The target is a cupin from Mycolicibacterium. Its site for this 73-residue minibinder consisted of an exposed strand and the surrounding surface, much of it loops.

Target sequence: MPEVPPDPARTLFTDNPAIVDPHVTSIESFSRDADRLLVNFTAGTPDCFGVHPVTYETPDAVTVELRGGTPPESVGRMCIALAVHGTAEVALQAPLGSRQVLAVQ

Starting binder sequence: GRRRLGPRYRREEPFRVTVRIRSDPRKTVLTYRAHEFSFEEEDGRIYFVLVLASGLPMLFLLEIFEIVRIEPE

Computed backbone of the complex, before any changes:
Amino acid sequence: MPEVPPDPARTLFTDNPAIVDPHVTSIESFSRDADRLLVNFTAGTPDCFGVHPVTYETPDAVTVELRGGTPPESVGRMCIALAVHGTAEVALQAPLGSRQVLAVQ
Amino acid sequence: GRRRLGPRYRREEPFRVTVRIRSDPRKTVLTYRAHEFSFEEEDGRIYFVLVLASGLPMLFLLEIFEIVRIEPE
């Protein structure tokens, strides 16, 4: 998974642990932003697609499973599909540092 | 208003749908779990209509999206 600079043009997704029917979603790249980790992906708009990053951390690596699904407030509505280039901050127990970043795909 | 073209394809068990943006040079695919798909027309445009396993209906404009595959999960 390549590292790329943070991109402020990407649509920001906020962590949503309440998404309905969660499934593994592909991560395209990641970004280091100070001690923070951002993951980058293609998705629907935030009104129609929610994300929930889940992590496993070791001293040498951070492994990220990006779960995608339907926001609960959107169930029963209708969505027109649009693709956006998204990004989400991944919560970490320790600063990212120089650790390797791996993805569950 | 939108009108349905042909039958509605519904299953009890979710199936996997993979779509792609036709113009995307990265060829990125988007994958969904769904119970139903159908096709609809509005104002001369054709939509692939997907009812996700969550119950959310999603409309994909076929001018923009390509259906890559529909398969059992």
């Amino acid at each position: 998974m390549p590292e790329v600079p943070p991109d402020p043009a990407r649509t920001l997704f906020t962590d949503n642990p309440a998404i309905v029917d969660p499934h593994v979603t592909s991560i395209e790249s990641f970004s280091r932003d100070a001690d923070r980790l951002l993951v980058n992906f293609t998705a629907g708009t935030p009104d129609c697609f929610g994300v929930h990053p889940v992590t496993y951390e070791t001293p040498d690596a951070v492994t990220v499973e990006l779960r995608g699904g339907t926001p609960p407030e959107s169930v029963g509505r209708m969505c027109i599909a649009l693709a956006v280039h998204g990004t989400a901050e991944v919560a970490l127990q320790a600063p990212l540092g120089s650790r390797q970043v791996l993805a569950v795909q | 208003g939108r009108r349905r073209l042909g039958p509605r394809y519904r299953r009890e068990e979710p199936f996997r749908v993979t779509v792609r943006i036709r113009s995307d040079p990265r060829k990125t695919v988007l994958t969904y779990r769904a119970h139903e798909f159908s096709f609809e027309e509005e104002d001369g445009r054709i939509y692939f209509v997907l009812v996700l396993a969550s119950g959310l209906p999603m409309l994909f404009l076929l001018e923009i999206f390509e259906i890559v595959r529909i398969e059992p999960e």

At the start, the binder strand containing L56 to F60 paired with the target backbone at C79 and A81, while other binder residues reached target V20, D21, T42 and A83. All structures and binding effects described here were predicted by computation, and none was measured. Edited positions always belong to the binder, and the starting design was the first to serve as the current lead.

## Variant 1: position 56

The first edit was L to A at position 56, where leucine rested against target T70, S74 and C79. It was expected to reduce affinity and was dropped. No reliable pose emerged, but alanine was probably too small to fill the space among those residues.

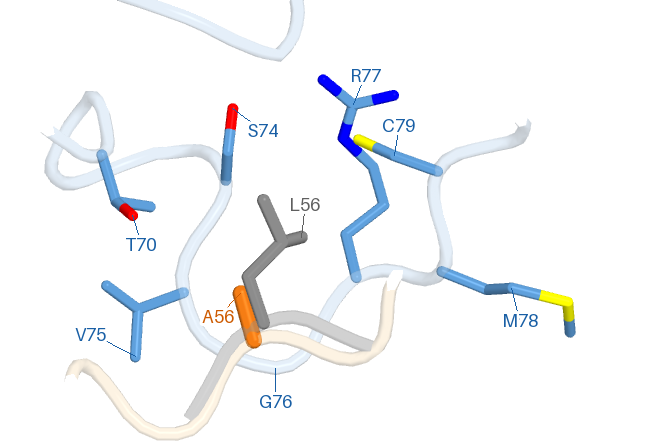
L to A at position 56, with the old side chain gray, the new one orange and target residues, including T70, S74 and C79, blue. Dashes in these pictures mark polar contacts in a single prediction; a bond that most other predictions lack is treated as absent in the text.

## Variant 2: positions 56 and 60

L to F at position 56 came with F to K at position 60, whose ring touched target A81. A large reduction in affinity was expected, so neither was kept. The binder could not be placed with confidence. A rigid ring may have crowded the leucine's niche, or lysine may have suited the nonpolar target alanine poorly.

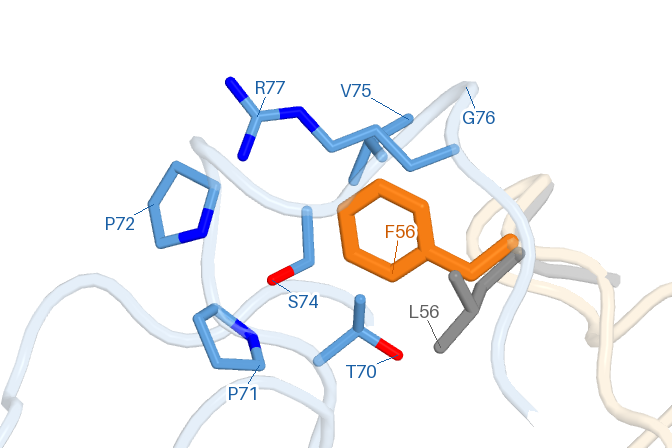
L to F at position 56, overlaid on the earlier pose near target T70, S74 and R77.

## Variant 3: positions 28 and 57

This variant combined T to R at position 28 with P to T at position 57. The old threonine touched target T42, while the proline lay against target R77 and M78 and made a backbone hydrogen bond with C79. The pair was expected to enhance affinity greatly, and the variant became the current lead.

Binder R28 formed a salt bridge with target E28 and hydrogen bonds with T42 and H85. Binder T57 paired with the backbone of target R77 as well as C79, and binder G55 with that of target G76. Proline lacks a backbone NH, so replacing it plausibly extended the strand pairing, although the gain cannot be assigned to either edit alone.

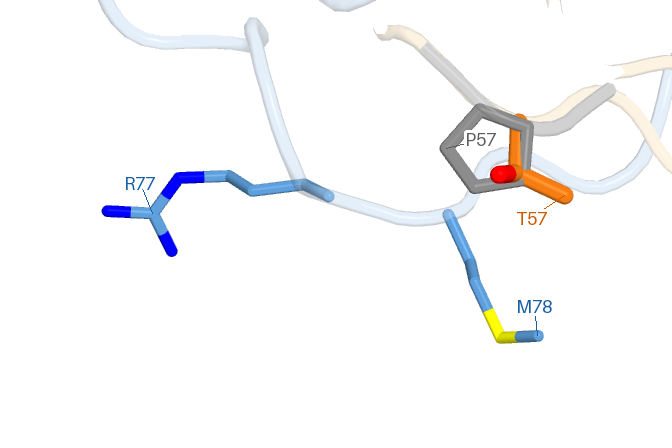
P to T at position 57, beside target R77 and M78.

## Variant 4: position 65

F to H at position 65 replaced a ring that lay on target A81 and L82. Expected affinity was essentially unchanged, and phenylalanine stayed. Histidine touched only A81, suggesting that a smaller, more polar ring could do much the same job.

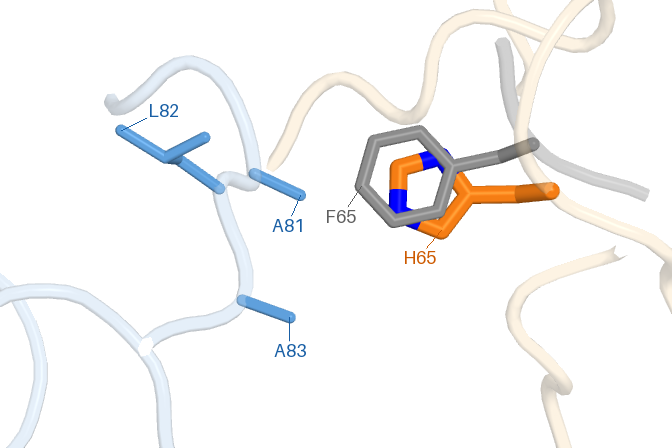
F to H at position 65, with target A81, L82 and A83.

## Variant 5: position 56

Next came L to Q at position 56, where the current lead's leucine contacted target C48, T70, S74 and C79. The edit was expected to reduce affinity and was set aside. Glutamine hydrogen-bonded to target T70, S74 and the backbone of C48. Those bonds probably failed to repay the lost nonpolar packing and the cost of stripping water from an amide.

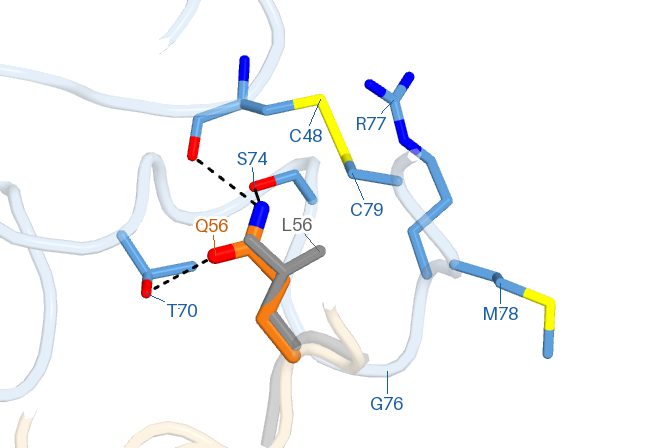
L to Q at position 56, among target C48, T70, S74 and C79.

## Variant 6: positions 54 and 56

S to F at position 54 accompanied L to E at position 56. The serine, close to the leucine's niche, touched target V20 and hydrogen-bonded to T70. Together the edits were expected to reduce affinity sharply, and the current lead stood. There was no dependable pose to inspect, but burying a charge and replacing a small polar residue with a ring were both plausible costs.

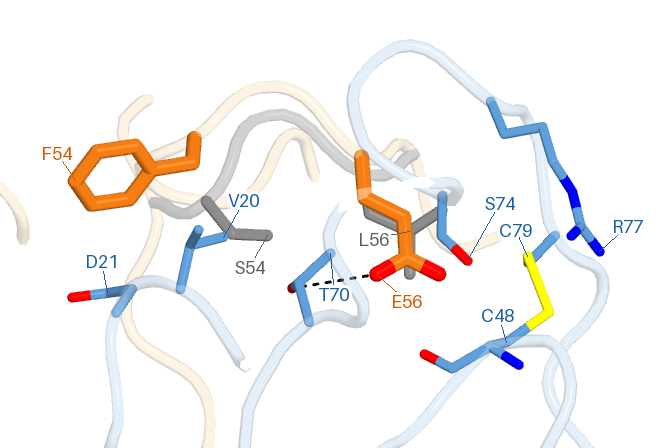
S to F at position 54 and L to E at position 56, near target V20, T70 and C79.

## Variant 7: positions 21 and 33

I to Y at position 21 was paired with R to Y at position 33. The isoleucine touched target A83, and the arginine formed a salt bridge with target D21 while leaning on H23. This variant was expected to enhance affinity, and both edits were carried forward.

Binder Y21 kept the contact with target A83 and added a hydrogen bond to its backbone. Binder Y33 gave up the salt bridge but stayed against target H23. Elsewhere, binder R26 and E73 gained hydrogen bonds to target H85 and H23, respectively. Either tyrosine could have been responsible.

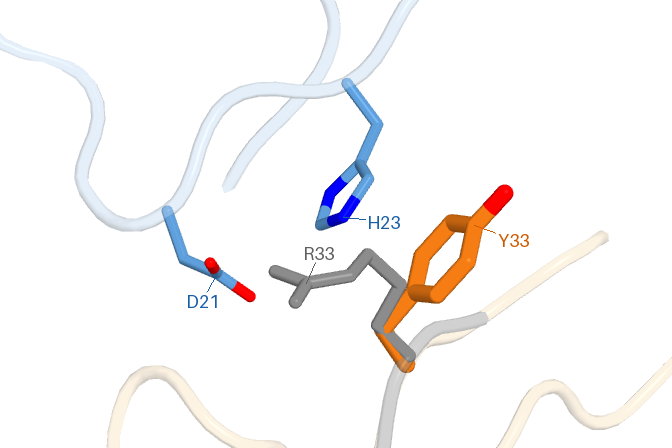
R to Y at position 33, beside target D21 and H23.

## Variant 8: positions 56 and 60

The edits were L to D at position 56, in the niche by target T70 and C79, and F to L at position 60, on target A81. Affinity was expected to fall steeply, and both were discarded. No trustworthy pose resulted. A short, charged aspartate seemed a poor substitute for leucine, though the second edit may have contributed.

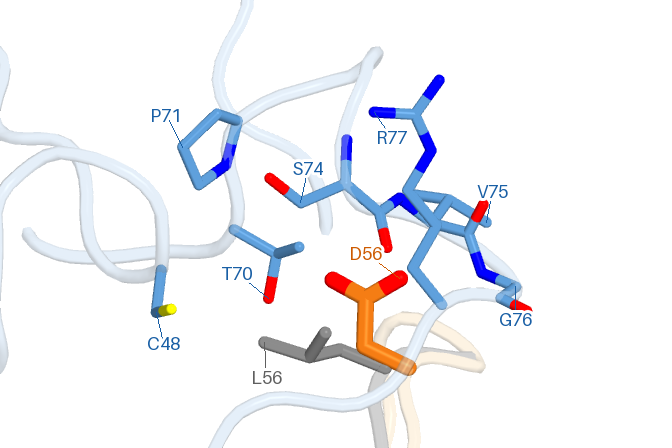
L to D at position 56, overlaid on the earlier pose near target C48, T70 and S74.

## Variant 9: position 26

R to T at position 26 removed a loop arginine that touched and hydrogen-bonded to target H85. This was expected to leave affinity about level, so arginine remained. Threonine made no lasting target contact, and binder L59 lost its contact with target I80, implying that these interactions mattered little.

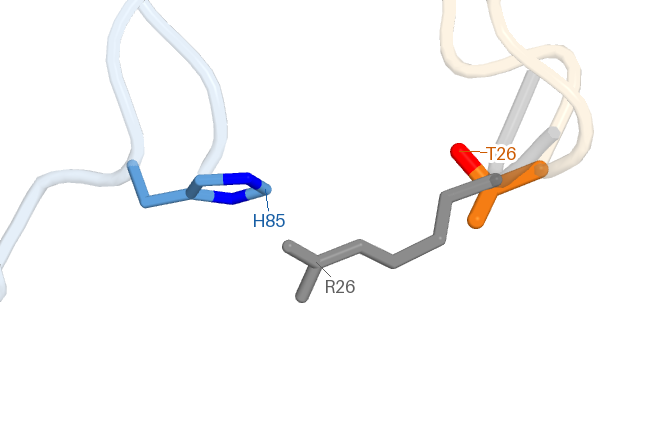
R to T at position 26, near target H85.

## Variant 10: positions 26 and 54

R to E at position 26 and S to E at position 54 replaced the hydrogen-bond partners of target H85 and T70, respectively. The combination was expected to reduce affinity greatly and was not kept. Its pose was uncertain. Repulsion was one possibility, since position 54 lay near target D21 and position 26 had initially reached target E28.

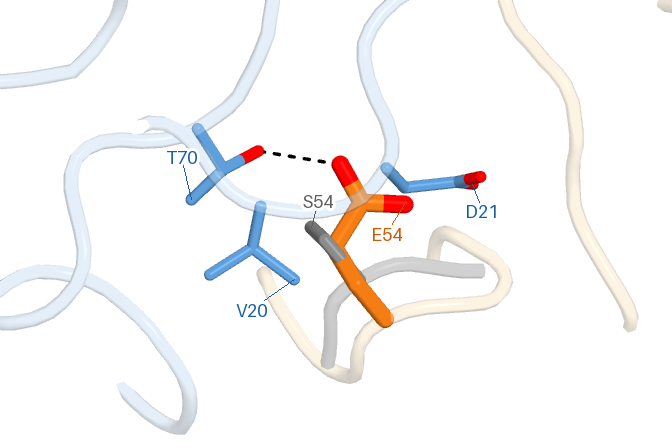
S to E at position 54, with target V20, D21 and T70.

## Variant 11: positions 53 and 54

A to N at position 53 came with S to M at position 54. The alanine only grazed target D21, while the serine contacted target V20 and T70. Little change in affinity was expected, and the current lead was retained. Binder N53 hydrogen-bonded to target D21, whereas binder M54 kept target V20 but lost T70. Gain and loss may have cancelled.

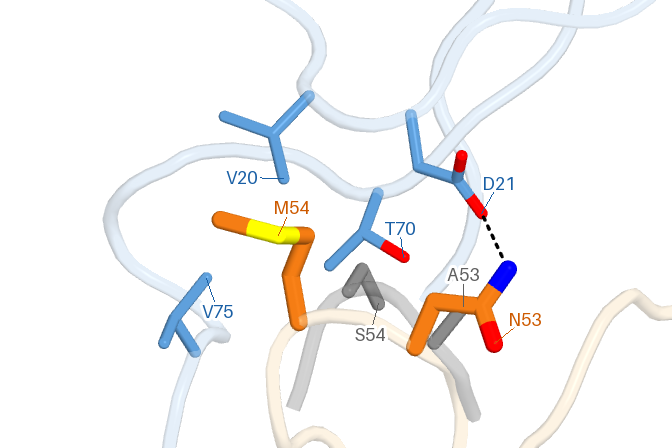
A to N at position 53 and S to M at position 54, near target V20, D21 and T70.

## Variant 12: positions 30 and 58

L to W at position 30 was combined with M to I at position 58. The leucine sat on target T42, A43 and A83, and the methionine on target C79 and A81. Expected affinity was much reduced, and neither edit survived.

Binder W30 lost target A43, and binder I58 lost target C79. Binder R28 gained a hydrogen bond to target T42, but contacts with target H85 and L82 were lost. Bulky tryptophan may have shifted the binder, or branched isoleucine may have lacked methionine's reach.

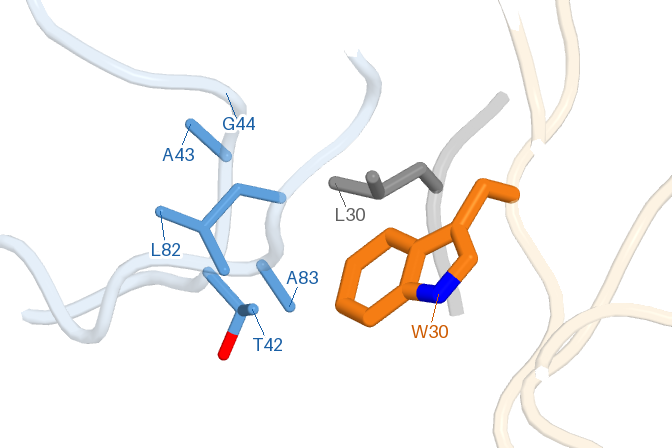
L to W at position 30, beside target T42, A43 and A83.

## Variant 13: positions 21 and 59

Y to E at position 21 came with L to P at position 59. The tyrosine contacted target A83, while the leucine touched target M78 and I80 and shared backbone hydrogen bonds with C79 and A81. A severe reduction in affinity was expected, and the variant was dropped. No convincing pose was found. Proline cannot donate a backbone hydrogen bond, so it probably disrupted the strand pairing.

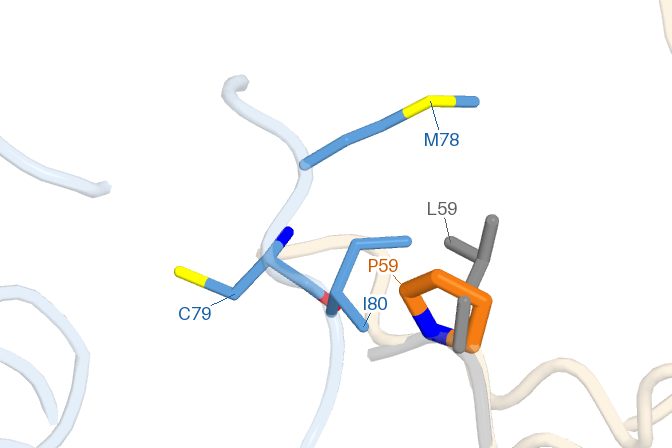
L to P at position 59, overlaid on the earlier pose beside target M78, C79 and I80.

## Variant 14: position 21

Y to E at position 21 was then made alone, removing the tyrosine that hydrogen-bonded to the backbone of target A83. It was expected to enhance affinity and entered the current lead.

Binder E21 still touched target A83, without the hydrogen bond, and binder F65 now reached A83 too. The bond from binder R26 to target H85 disappeared, as did the contact of binder L59 with target I80. These changes did not readily explain the gain, but the result pointed to proline as the liability in variant 13.

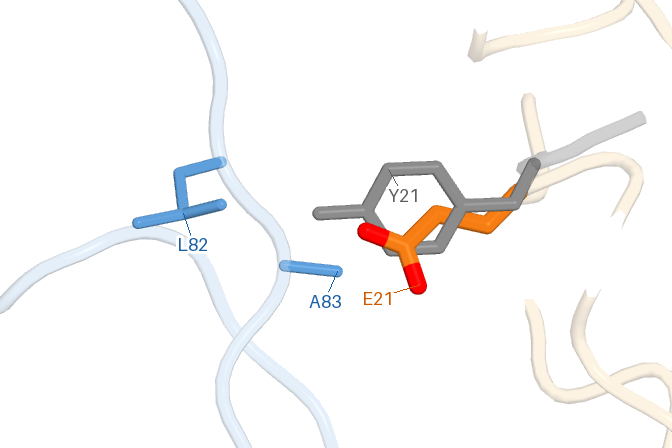
Y to E at position 21, near target L82 and A83.

## Variant 15: positions 21 and 56

E to R at position 21, on target A83, was joined by L to E at position 56, where leucine now touched target C48, T70, S74, R77 and C79. These edits were expected to reduce affinity heavily and were discarded. The pose was unresolved. As in variants 6 and 8, an acid in the leucine's niche was a likely cause, though it was never tested alone.

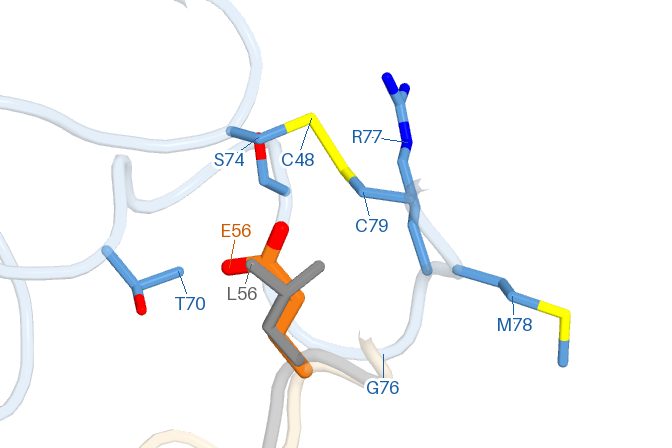
L to E at position 56, overlaid on the earlier pose among target C48, T70, R77 and C79.

## Variant 16: positions 2 and 33

R to W at position 2 accompanied Y to H at position 33. The arginine only brushed target M78, and the tyrosine rested on target H23. Reduced affinity was expected, leaving the current lead in place. Binder W2 found no stable partner, binder H33 still touched target H23, and binder Y32 and L59 gained contacts with target F49 and I80, respectively. The contacts left the decline unexplained.

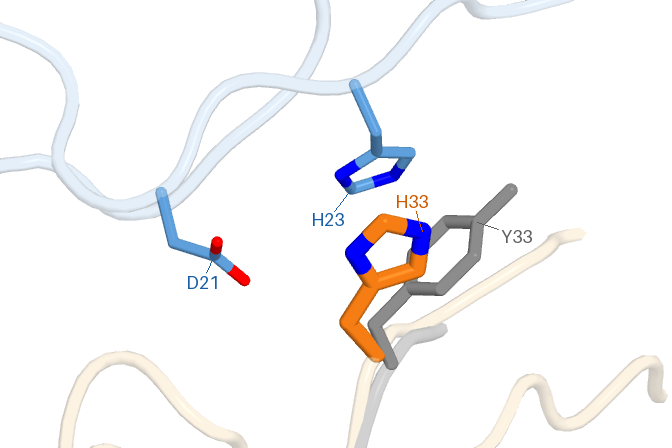
Y to H at position 33, with target D21 and H23.

## Variant 17: positions 33 and 65

Y to N at position 33 and F to E at position 65 removed two rings, one on target H23 and the other across target A81, L82 and A83. The pair was expected to reduce affinity and was not adopted. Binder N33 and E65 made only glancing contact with target D21 and A81, respectively. Binder E21 and M58 also lost packing, although binder R2 and L59 gained some. Losing either ring could have accounted for the result.

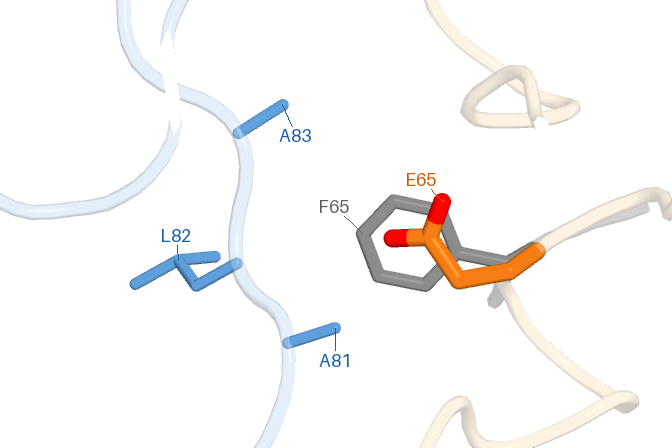
F to E at position 65, beside target A81, L82 and A83.

## Variant 18: position 33

Y to Q at position 33 changed only the residue lying on target H23. This was expected to reduce affinity, so tyrosine stayed. Glutamine still touched H23, but a flexible amide probably offered the histidine a poorer surface than a broad aromatic ring.

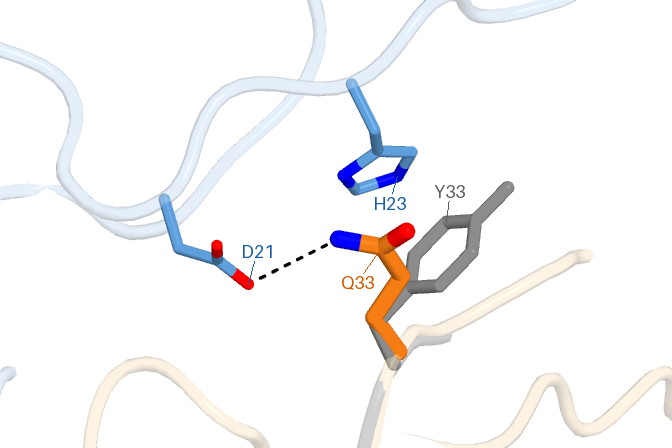
Y to Q at position 33, near target D21 and H23.

## The final design and what the predictions favor

Variant 14 was the best overall, with predicted affinity far above that of the start and a confidently modelled interface. It carried I to E at position 21, T to R at position 28, R to Y at position 33 and P to T at position 57.

Final binder sequence: GRRRLGPRYRREEPFRVTVRERSDPRKRVLTYYAHEFSFEEEDGRIYFVLVLASGLTMLFLLEIFEIVRIEPE

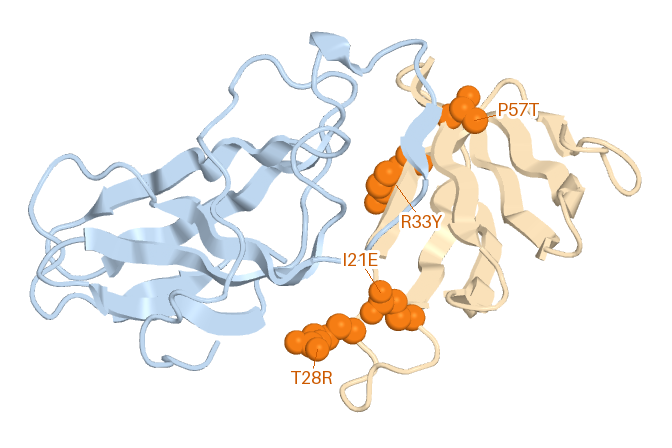
The whole final complex, with the target pale blue, the binder pale orange and side chains that differ from the start as orange spheres.

The predictions favor a binder strand whose positions 55, 57 and 59 pair with the target backbone at G76, R77, C79 and A81. Along it, they favor leucine at 56, in the niche by target C48, T70 and C79, and the best design kept nonpolar residues at 58 to 60 against target M78, C79 and A81. Threonine at 57 was favored jointly with arginine at 28, which reached target E28, T42 and H85.

Around that strand, the predictions favor tyrosine at binder position 33 against target H23, a ring at 65 over target A81, and glutamate over tyrosine at 21. Binder positions 26, 53 and 54 tolerated some change. The clearest things to avoid are proline at 59, a small or polar residue at 56, and glutamine at 33. Acids at 26, 54 or 56, phenylalanine at 54 or 56, and tryptophan at 30 also warrant caution, although each was seen only alongside another edit.